The starting design is a 79-residue minibinder set against a bacterial protein annotated as a histone acetyltransferase HPA2/related acetyltransferase.

Target sequence: MTESVTISYLEMHNPNELLLKPCNDPDFTIKEAEIKQWQINKCFYQAVGGDWRWRDRLGWTDAEWMQYAEADNLRTFIAYKGGTPAGYYELQKTEDRAVEIKCLGLLPKFIGKGYGRELIRHAIRSGWDWDARRVWLNTCTNDHPNALRTYLATGLKLYKQEQKCSK

Starting design: SEEEDADLPPAEREARMKARRYEILRVLAAGTKVADGVYSNPEDGLTLTRADFLRIAQNQFSGYSPAEVLRHANAFLDQ

Here is the predicted structure of the unmutated complex.
């Protein structure tokens, strides 16, 4: 048995509940990777998730990566500081029109500079622009220690928490 | 969850609800207290004023009495 982690679940049901404004750095841009390439998702998952101990996908085969990352209901967005990739997020839409924000994060050199709130704001806006009825996510204590603080400040509401044993 | 809490004795349910409110307030207060009721954290770039705390708390606990939410949030910030 290893450490217990807390999984927090947050949601928003109305686009006017988004409290943050776009950031003022014109050199920080976020764009959708419209041509699906599972290798890019795997690369970012490993590069972003290393510090946060993201583990669920580490054993995936190439076929599992392709099935997930290149699915019609999965959209990938990459953040840039100038020409440098700075982070990413994934949106997954289900049949009930819920949009989940998945695997959102910054590369290590971009943490602690205020870009995280813009990444989250952009992801929530993109969910609404994709005709969501509900935008939601989960996060755990292994993630950036202030992620939950930022999510709450965006207007997302914490609606459930779970304890899980890390294996 | 609120569903699981529905089966609890009233006093235990109230204690769980209070603990959840305090946990949210503790998360918002993460970082450095730079003034009375103002918490700044350079790691996320957010400085939350008392007004920010109260607004976020009202949003988070919209199913609770607004006066109760304000009282608890102010009591937390005043300690």
């Amino acid at each position: 048995m290893t450490e217990s982690v807390t999984i927090s679940y947050l949601e928003m049901h109305n686009p006017n509940e988004l409290l943050l404004k776009p950031c003022n750095d014109p050199d920080f841009t976020i764009k959708e990777a419209e041509i699906k390439q599972w290798q890019i998702n795997k690369c970012f998952y490993q590069a972003v998730g290393g510090d946060w101990r993201w583990r669920d996908r580490l054993g995936w085969t190439d076929a599992e990566w392709m099935q997930y990352a290149e699915a019609d209901n999965l959209r990938t967005f990459i953040a840039y500081k100038g020409g440098t990739p700075a982070g990413y997020y994934e949106l997954q839409k289900t049949e009930d029109r819920a949009v989940e924000i998945k695997c959102l994060g910054l590369l290590p050199k971009f943490i602690g500079k205020g870009y995280g709130r813009e990444l989250i704001r952009h992801a929530i806006r993109s969910g609404w622009d994709w005709d969501a009825r509900r935008v939601w996510l989960n996060t755990c204590t292994n993630d950036h220690p202030n992620a939950l603080r930022t999510y709450l400040a965006t207007g997302l509401k914490l609606y459930k928490q779970e304890q899980k044993c890390s294996k | 969850s609120e569903e699981e809490d529905a089966d609890l004795p009233p006093a235990e349910r109230e204690a769980r609800m209070k603990a959840r409110r305090y946990e949210i307030l503790r998360v918002l207060a993460a970082g450095t207290k730079v003034a009375d009721g103002v918490y700044s954290n350079p790691e996320d770039g957010l400085t939350l004023t008392r007004a920010d705390f109260l607004r976020i708390a009202q949003n988070q606990f919209s199913g609770y009495s607004p006066a109760e939410v304000l009282r608890h949030a102010n009591a937390f910030l005043d300690q």

The binder's helix 2 lays I24, V27 and L28 against the target's L148, R149, L152 and L158. Target R149 also receives backbone hydrogen bonds from binder L28, A30, Y39 and L46, forms a salt bridge with D44, and rests against L48. Nearby, binder N41 and E43 hydrogen-bond to target N146. Helix 3 runs past target L19, A153 and the stretch from G155 to L158.

All structures and effects described here are computed predictions, untested by experiment. Each variant carries mutations in the binder and is compared with the template, the best design up to that point.

## Variant 1

Does the N59L variant bind the target less or more avidly than the template?

Prediction: Far less avidly. N59, in helix 3, hydrogen-bonds to the backbone of target G155 and lies against K157. With leucine, no reliable binding arrangement emerges. A purely nonpolar side chain probably suits this polar spot poorly.

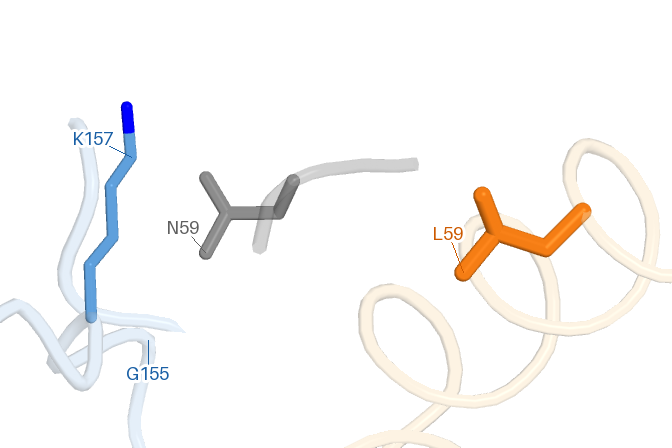
N59L near target G155 and K157, overlaid on the earlier pose, with the old side chain gray, the new one orange and target residues blue. These views use one predicted model apiece and draw its polar contacts as dashes; some don't hold up in repeat predictions, and the text doesn't count them.

## Variant 2

What is your call on Y39L/D44N: keep, cut or indifferent?

Prediction: Cut; modelled binding worsens sharply. Y39 in strand 2 and D44 in the following loop both engage target R149, and the variant cannot be placed with confidence. Asparagine lacks the charge for a salt bridge, and leucine lacks tyrosine's ring; either loss could matter.

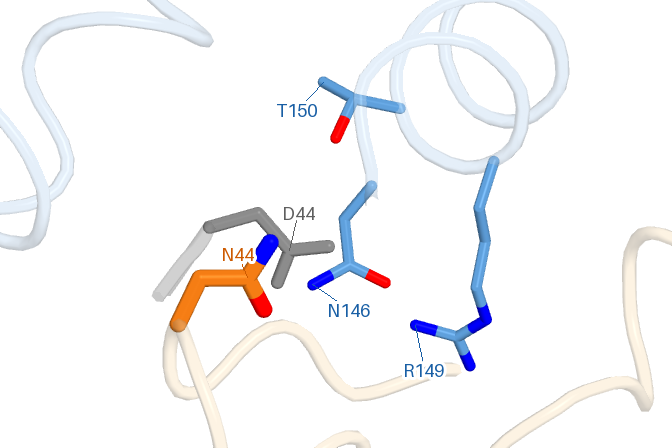
D44N beside target N146, R149 and T150.

## Variant 3

Would one anticipate N41A/E43G to bind better or less well than the template?

Prediction: Weaker binding is anticipated. Both original side chains hydrogen-bond to target N146, which their replacements cannot do. A41 only grazes target R149, and G43 hardly reaches G112, H144 and N146. Binder S62 gains a hydrogen bond to target K157 as N59 loses its packing there. The lost bonds to N146 plausibly explain the decline, though the mutations' shares are unknown.

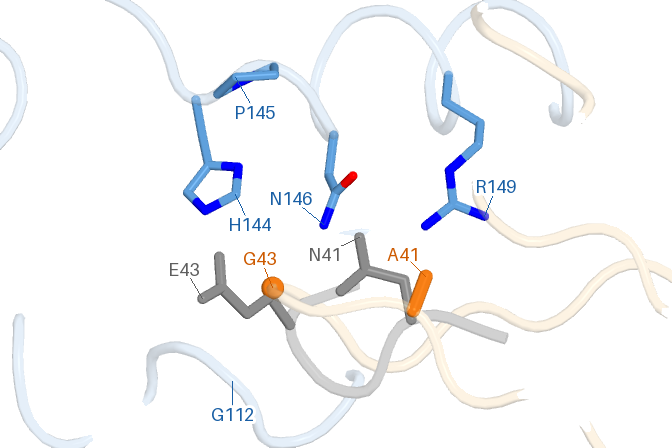
N41A/E43G with target G112, H144, N146 and R149.

## Variant 4

Is binding lower or higher after N59E?

Prediction: Neither; essentially the same. Glutamate gives up the hydrogen bond to target G155 and only brushes L19, G155 and K157. Binder R20 picks up target L158, while I56 leaves A153. The bond thus seems dispensable when the side chain stays polar. The template keeps N59.

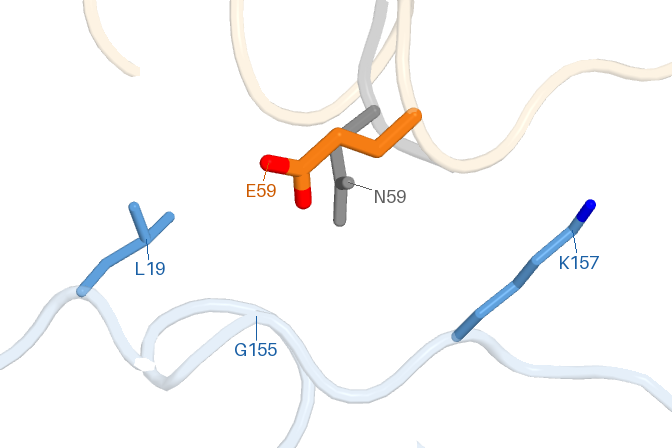
N59E near target L19, G155 and K157.

## Variant 5

How does binding shift, if at all, with E43L/L46D?

Prediction: It shifts steeply downward. No dependable pose remains. Leucine cannot supply E43's hydrogen bond to target N146, and aspartate puts a short, charged group where L46, in strand 3, nestles against target R117 and T150. Either mismatch could be responsible.

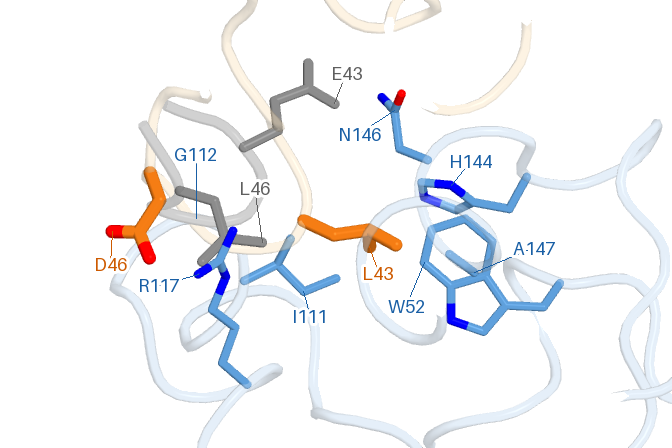
E43L/L46D with target residues including R117, H144 and N146.

## Variant 6

What binding outcome is expected for S62P relative to the template?

Prediction: Likely impaired. S62, in the loop after helix 3, lightly touches target K157. Proline makes no lasting contact, and binder Q60 also loses its packing on K157. Proline's rigid ring may hold this loop in a less suitable shape.

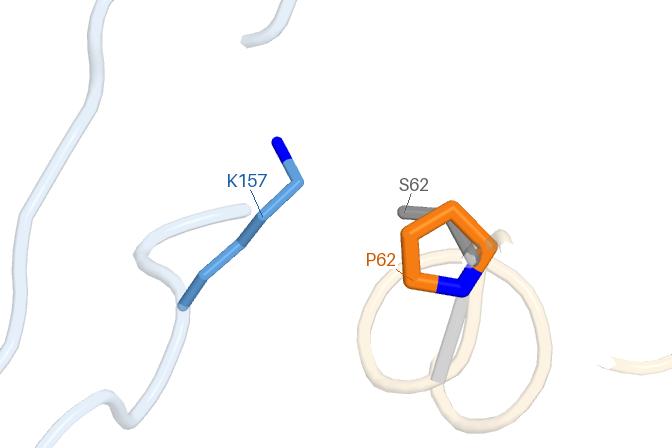
S62P near target K157.

## Variant 7

Does L46F make the binder engage the target less or more avidly?

Prediction: Far less avidly. Phenylalanine still meets target R117 and T150 and also reaches L20 and A153. However, this position's backbone hydrogen bond to target R149 disappears, and binder I56 comes off target L152. The larger ring seems to win its contacts by displacing the backbone.

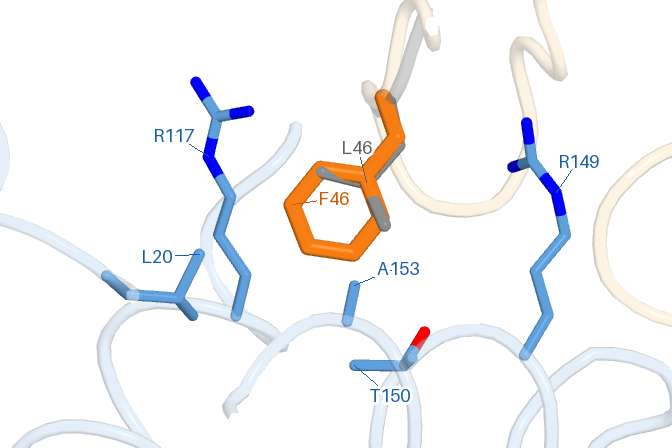
L46F among target L20, R117, R149, T150 and A153.

## Variant 8

Keep, cut or indifferent: what is the call on Y39D?

Prediction: Cut; computed binding worsens greatly. The variant has no trustworthy pose. Y39 bonds to target R149 through its backbone, which aspartate could also do in principle. The ring may instead support the fold that positions this backbone, an idea consistent with Y39L/D44N.

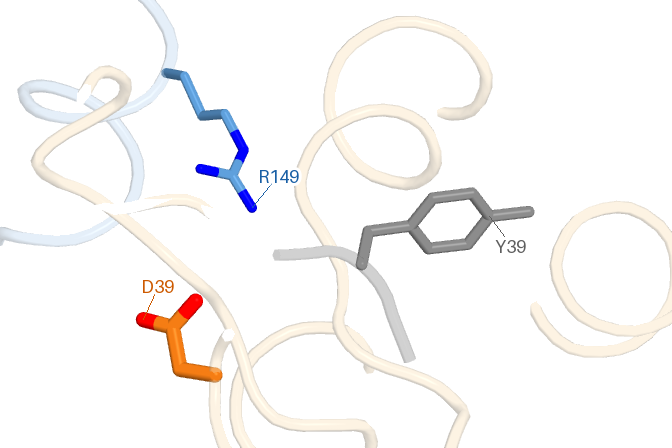
Y39D near target R149, overlaid on the earlier pose.

## Variant 9

Would one anticipate stronger or weaker binding from L48F?

Prediction: Much weaker binding is anticipated. L48, in strand 3, rests on target R149. Phenylalanine keeps that contact and adds A153, but binder I56 loses target L152 and N59 loses its packing on K157. The extra bulk may push helix 3 out of place.

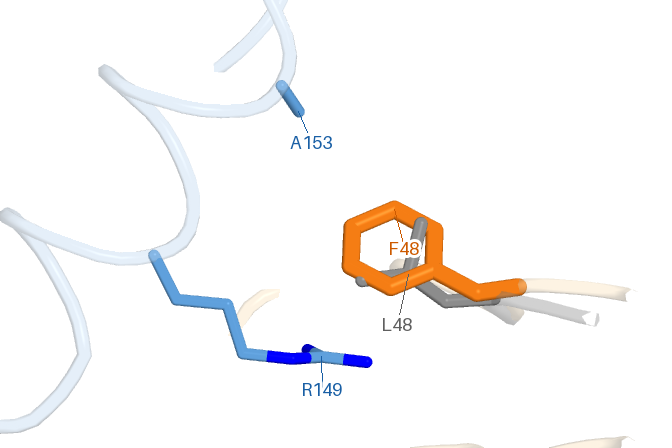
L48F against target R149 and A153.

## Variant 10

After V27Y/L48E, is binding lower or higher?

Prediction: Much lower. Tyrosine in helix 2 retains valine's contact with target L148 but not R149. E48 forms salt bridges with target R117 and R149, and the binder shifts. Binder S40 and N41 find new contacts at target R149, and N41 at T150, but N41 and D44 leave N146 and D44 loses its salt bridge. The new charge pairs apparently cannot make up for the rearrangement, which either mutation might drive.

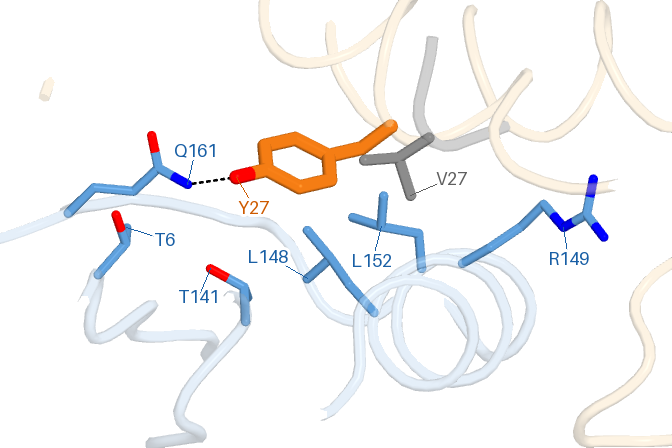
V27Y with target residues including L148, R149 and L152.

## Variant 11

Which way, if any, does binding shift with N59H?

Prediction: It shifts upward. Histidine preserves the hydrogen bond to the backbone of target G155 and packs against G155 and E17 instead of K157. Binder S62 gains a hydrogen bond to target K157 and D44 a backbone bond to R117, although I56 loses L152. The ring probably helps by combining a polar group with a broader packing surface. N59H enters the template.

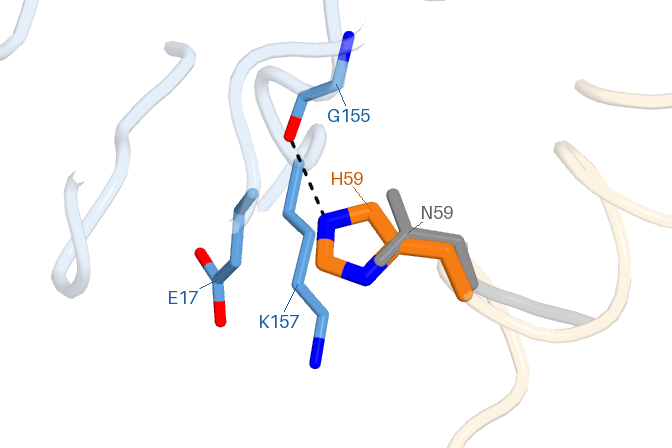
N59H with target E17, G155 and K157.

## Variant 12

Relative to the new template, what outcome is expected for L48V?

Prediction: Likely severely impaired. No convincing placement is found. Valine is hydrophobic but shorter than leucine and may fail to support target R149. Together with L48F, this suggests a tight size requirement.

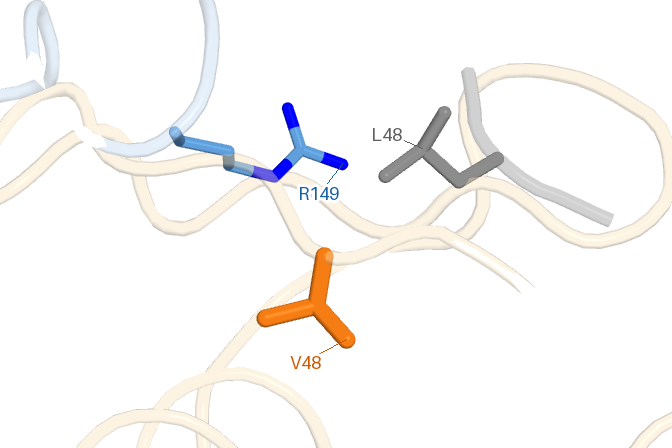
L48V near target R149, overlaid on the earlier pose.

## Variant 13

Does the R55E variant bind less or more avidly than the template?

Prediction: Far less avidly. In this template R55, in helix 3, only skims target L19. Glutamate has no persistent target contact, and the binder adopts a different pose. The charge is reversed, but losing so faint a contact does not explain so large a change.

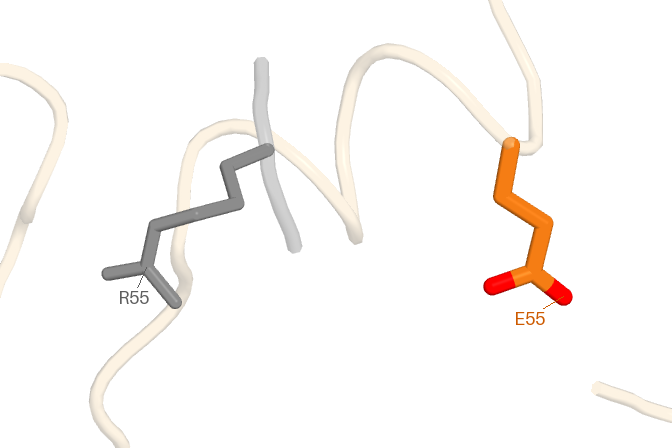
R55E, with the old binder overlaid on the new pose and no target residue close enough to draw.

## Variant 14

What is the call on E23D/R55E: keep, cut or indifferent?

Prediction: Cut; modelled binding drops sharply. E23, in helix 2, has no regular contact with the target, and R55 very little, yet the variant's pose is unresolved. Aspartate is less favorable in helices than glutamate, but R55E alone already fares poorly, so E23D's role is unclear.

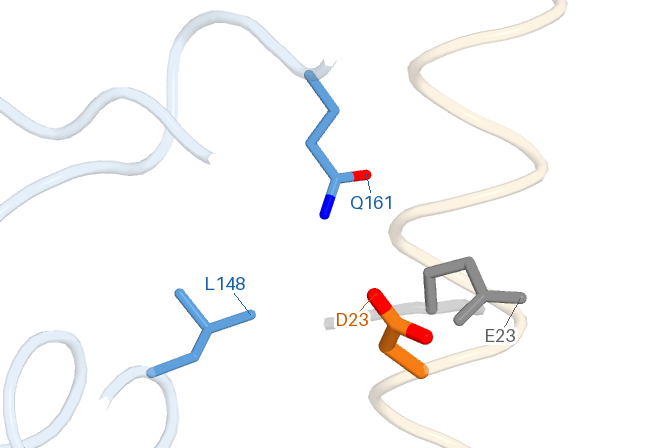
E23D near target L148 and Q161, overlaid on the earlier pose.

## Variant 15

Would one anticipate R21L/R55E to bind better or less well than the template?

Prediction: Better binding is anticipated. Position 21, in helix 2, stays off the target with either residue. E55 now packs against target L19, and binder I24 gains contact with L152, while Q60 loses L152 and D44 loses its backbone bond to R117. Since R55E alone does poorly, the gain depends on R21L, perhaps through an effect within the binder that these contacts cannot reveal. R21L is not tried alone. Both mutations join N59H in the template.

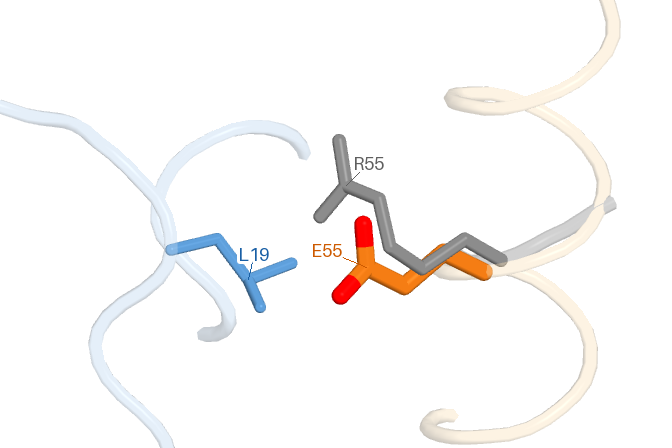
R55E beside target L19.

## Variant 16

Does L28F leave binding lower or higher?

Prediction: Much lower. Phenylalanine keeps this helix 2 position's backbone bond to target R149 and its contact with L152, adding packing on R149 and A153. But binder I24 and V27 lose L152, and Y39 loses its bond to R149. The ring likely crowds its neighbors away.

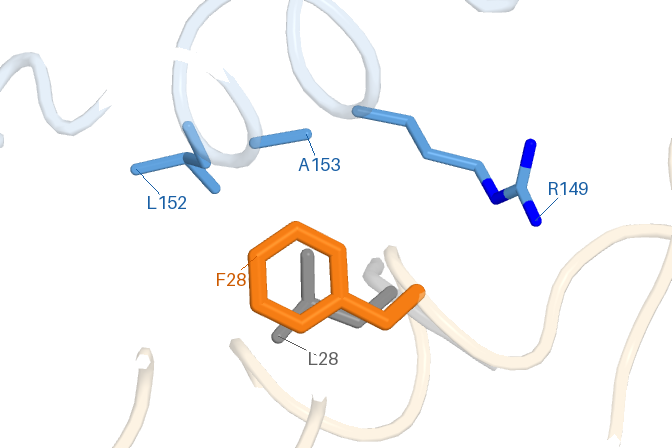
L28F against target R149, L152 and A153.

## Variant 17

How does binding shift, if at all, with E43D/L48G?

Prediction: It shifts far downward. E43 by now only grazes the target around H144 and N146, as does aspartate. Glycine removes L48's packing on target R149, binder L28 and Y39 lose their backbone bonds to it, and I24 leaves L152. L48G is the likelier cause, given L48V, though it is not isolated.

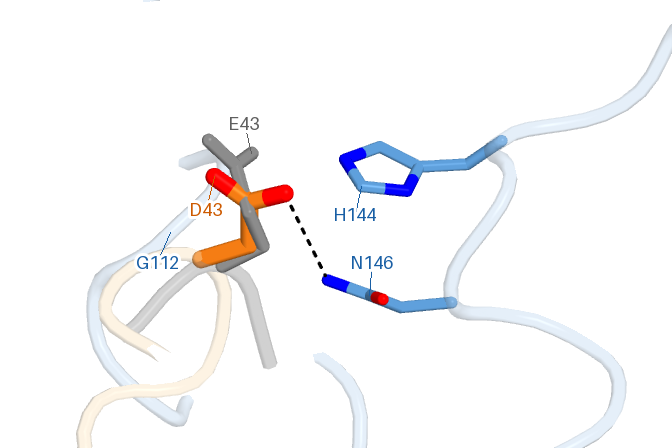
E43D near target G112, H144 and N146.

## What the target wants

The best design overall is R21L/R55E/N59H, with a confidently modelled interface and predicted binding far better than the starting design's.

Final design: SEEEDADLPPAEREARMKARLYEILRVLAAGTKVADGVYSNPEDGLTLTRADFLEIAQHQFSGYSPAEVLRHANAFLDQ

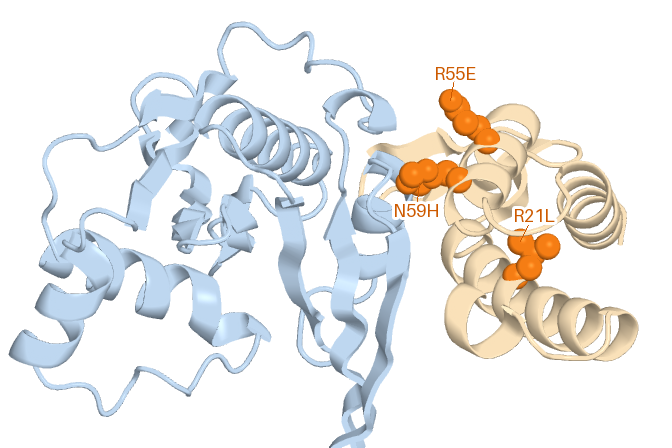
The final complex, with the target pale blue, the binder pale orange and side chains that differ from the start as orange spheres.

The predictions favor a close fit around target R149: backbone hydrogen bonds from binder L28, A30, Y39 and L46, an acidic side chain at 44, and leucine at 28, 46 and 48. Aliphatic I24, V27 and L28 cover the patch formed by target L148, L152 and L158. Tyrosine is favored at 39, and a hydrogen-bonding side chain at 41 serves target N146.

Along helix 3, the predictions favor a polar residue at 59, with histidine the best of those tried, while binder Q60 and S62 hold target K157 and L158. Glutamate at 55 is favored only alongside L21.

They disfavor phenylalanine at 28, 46 or 48, a smaller side chain at 48, aspartate at 39, leucine at 59 and proline at 62. Against this target, added contacts appear to be a poor trade when they disturb the packing on L152 or the bonds around R149.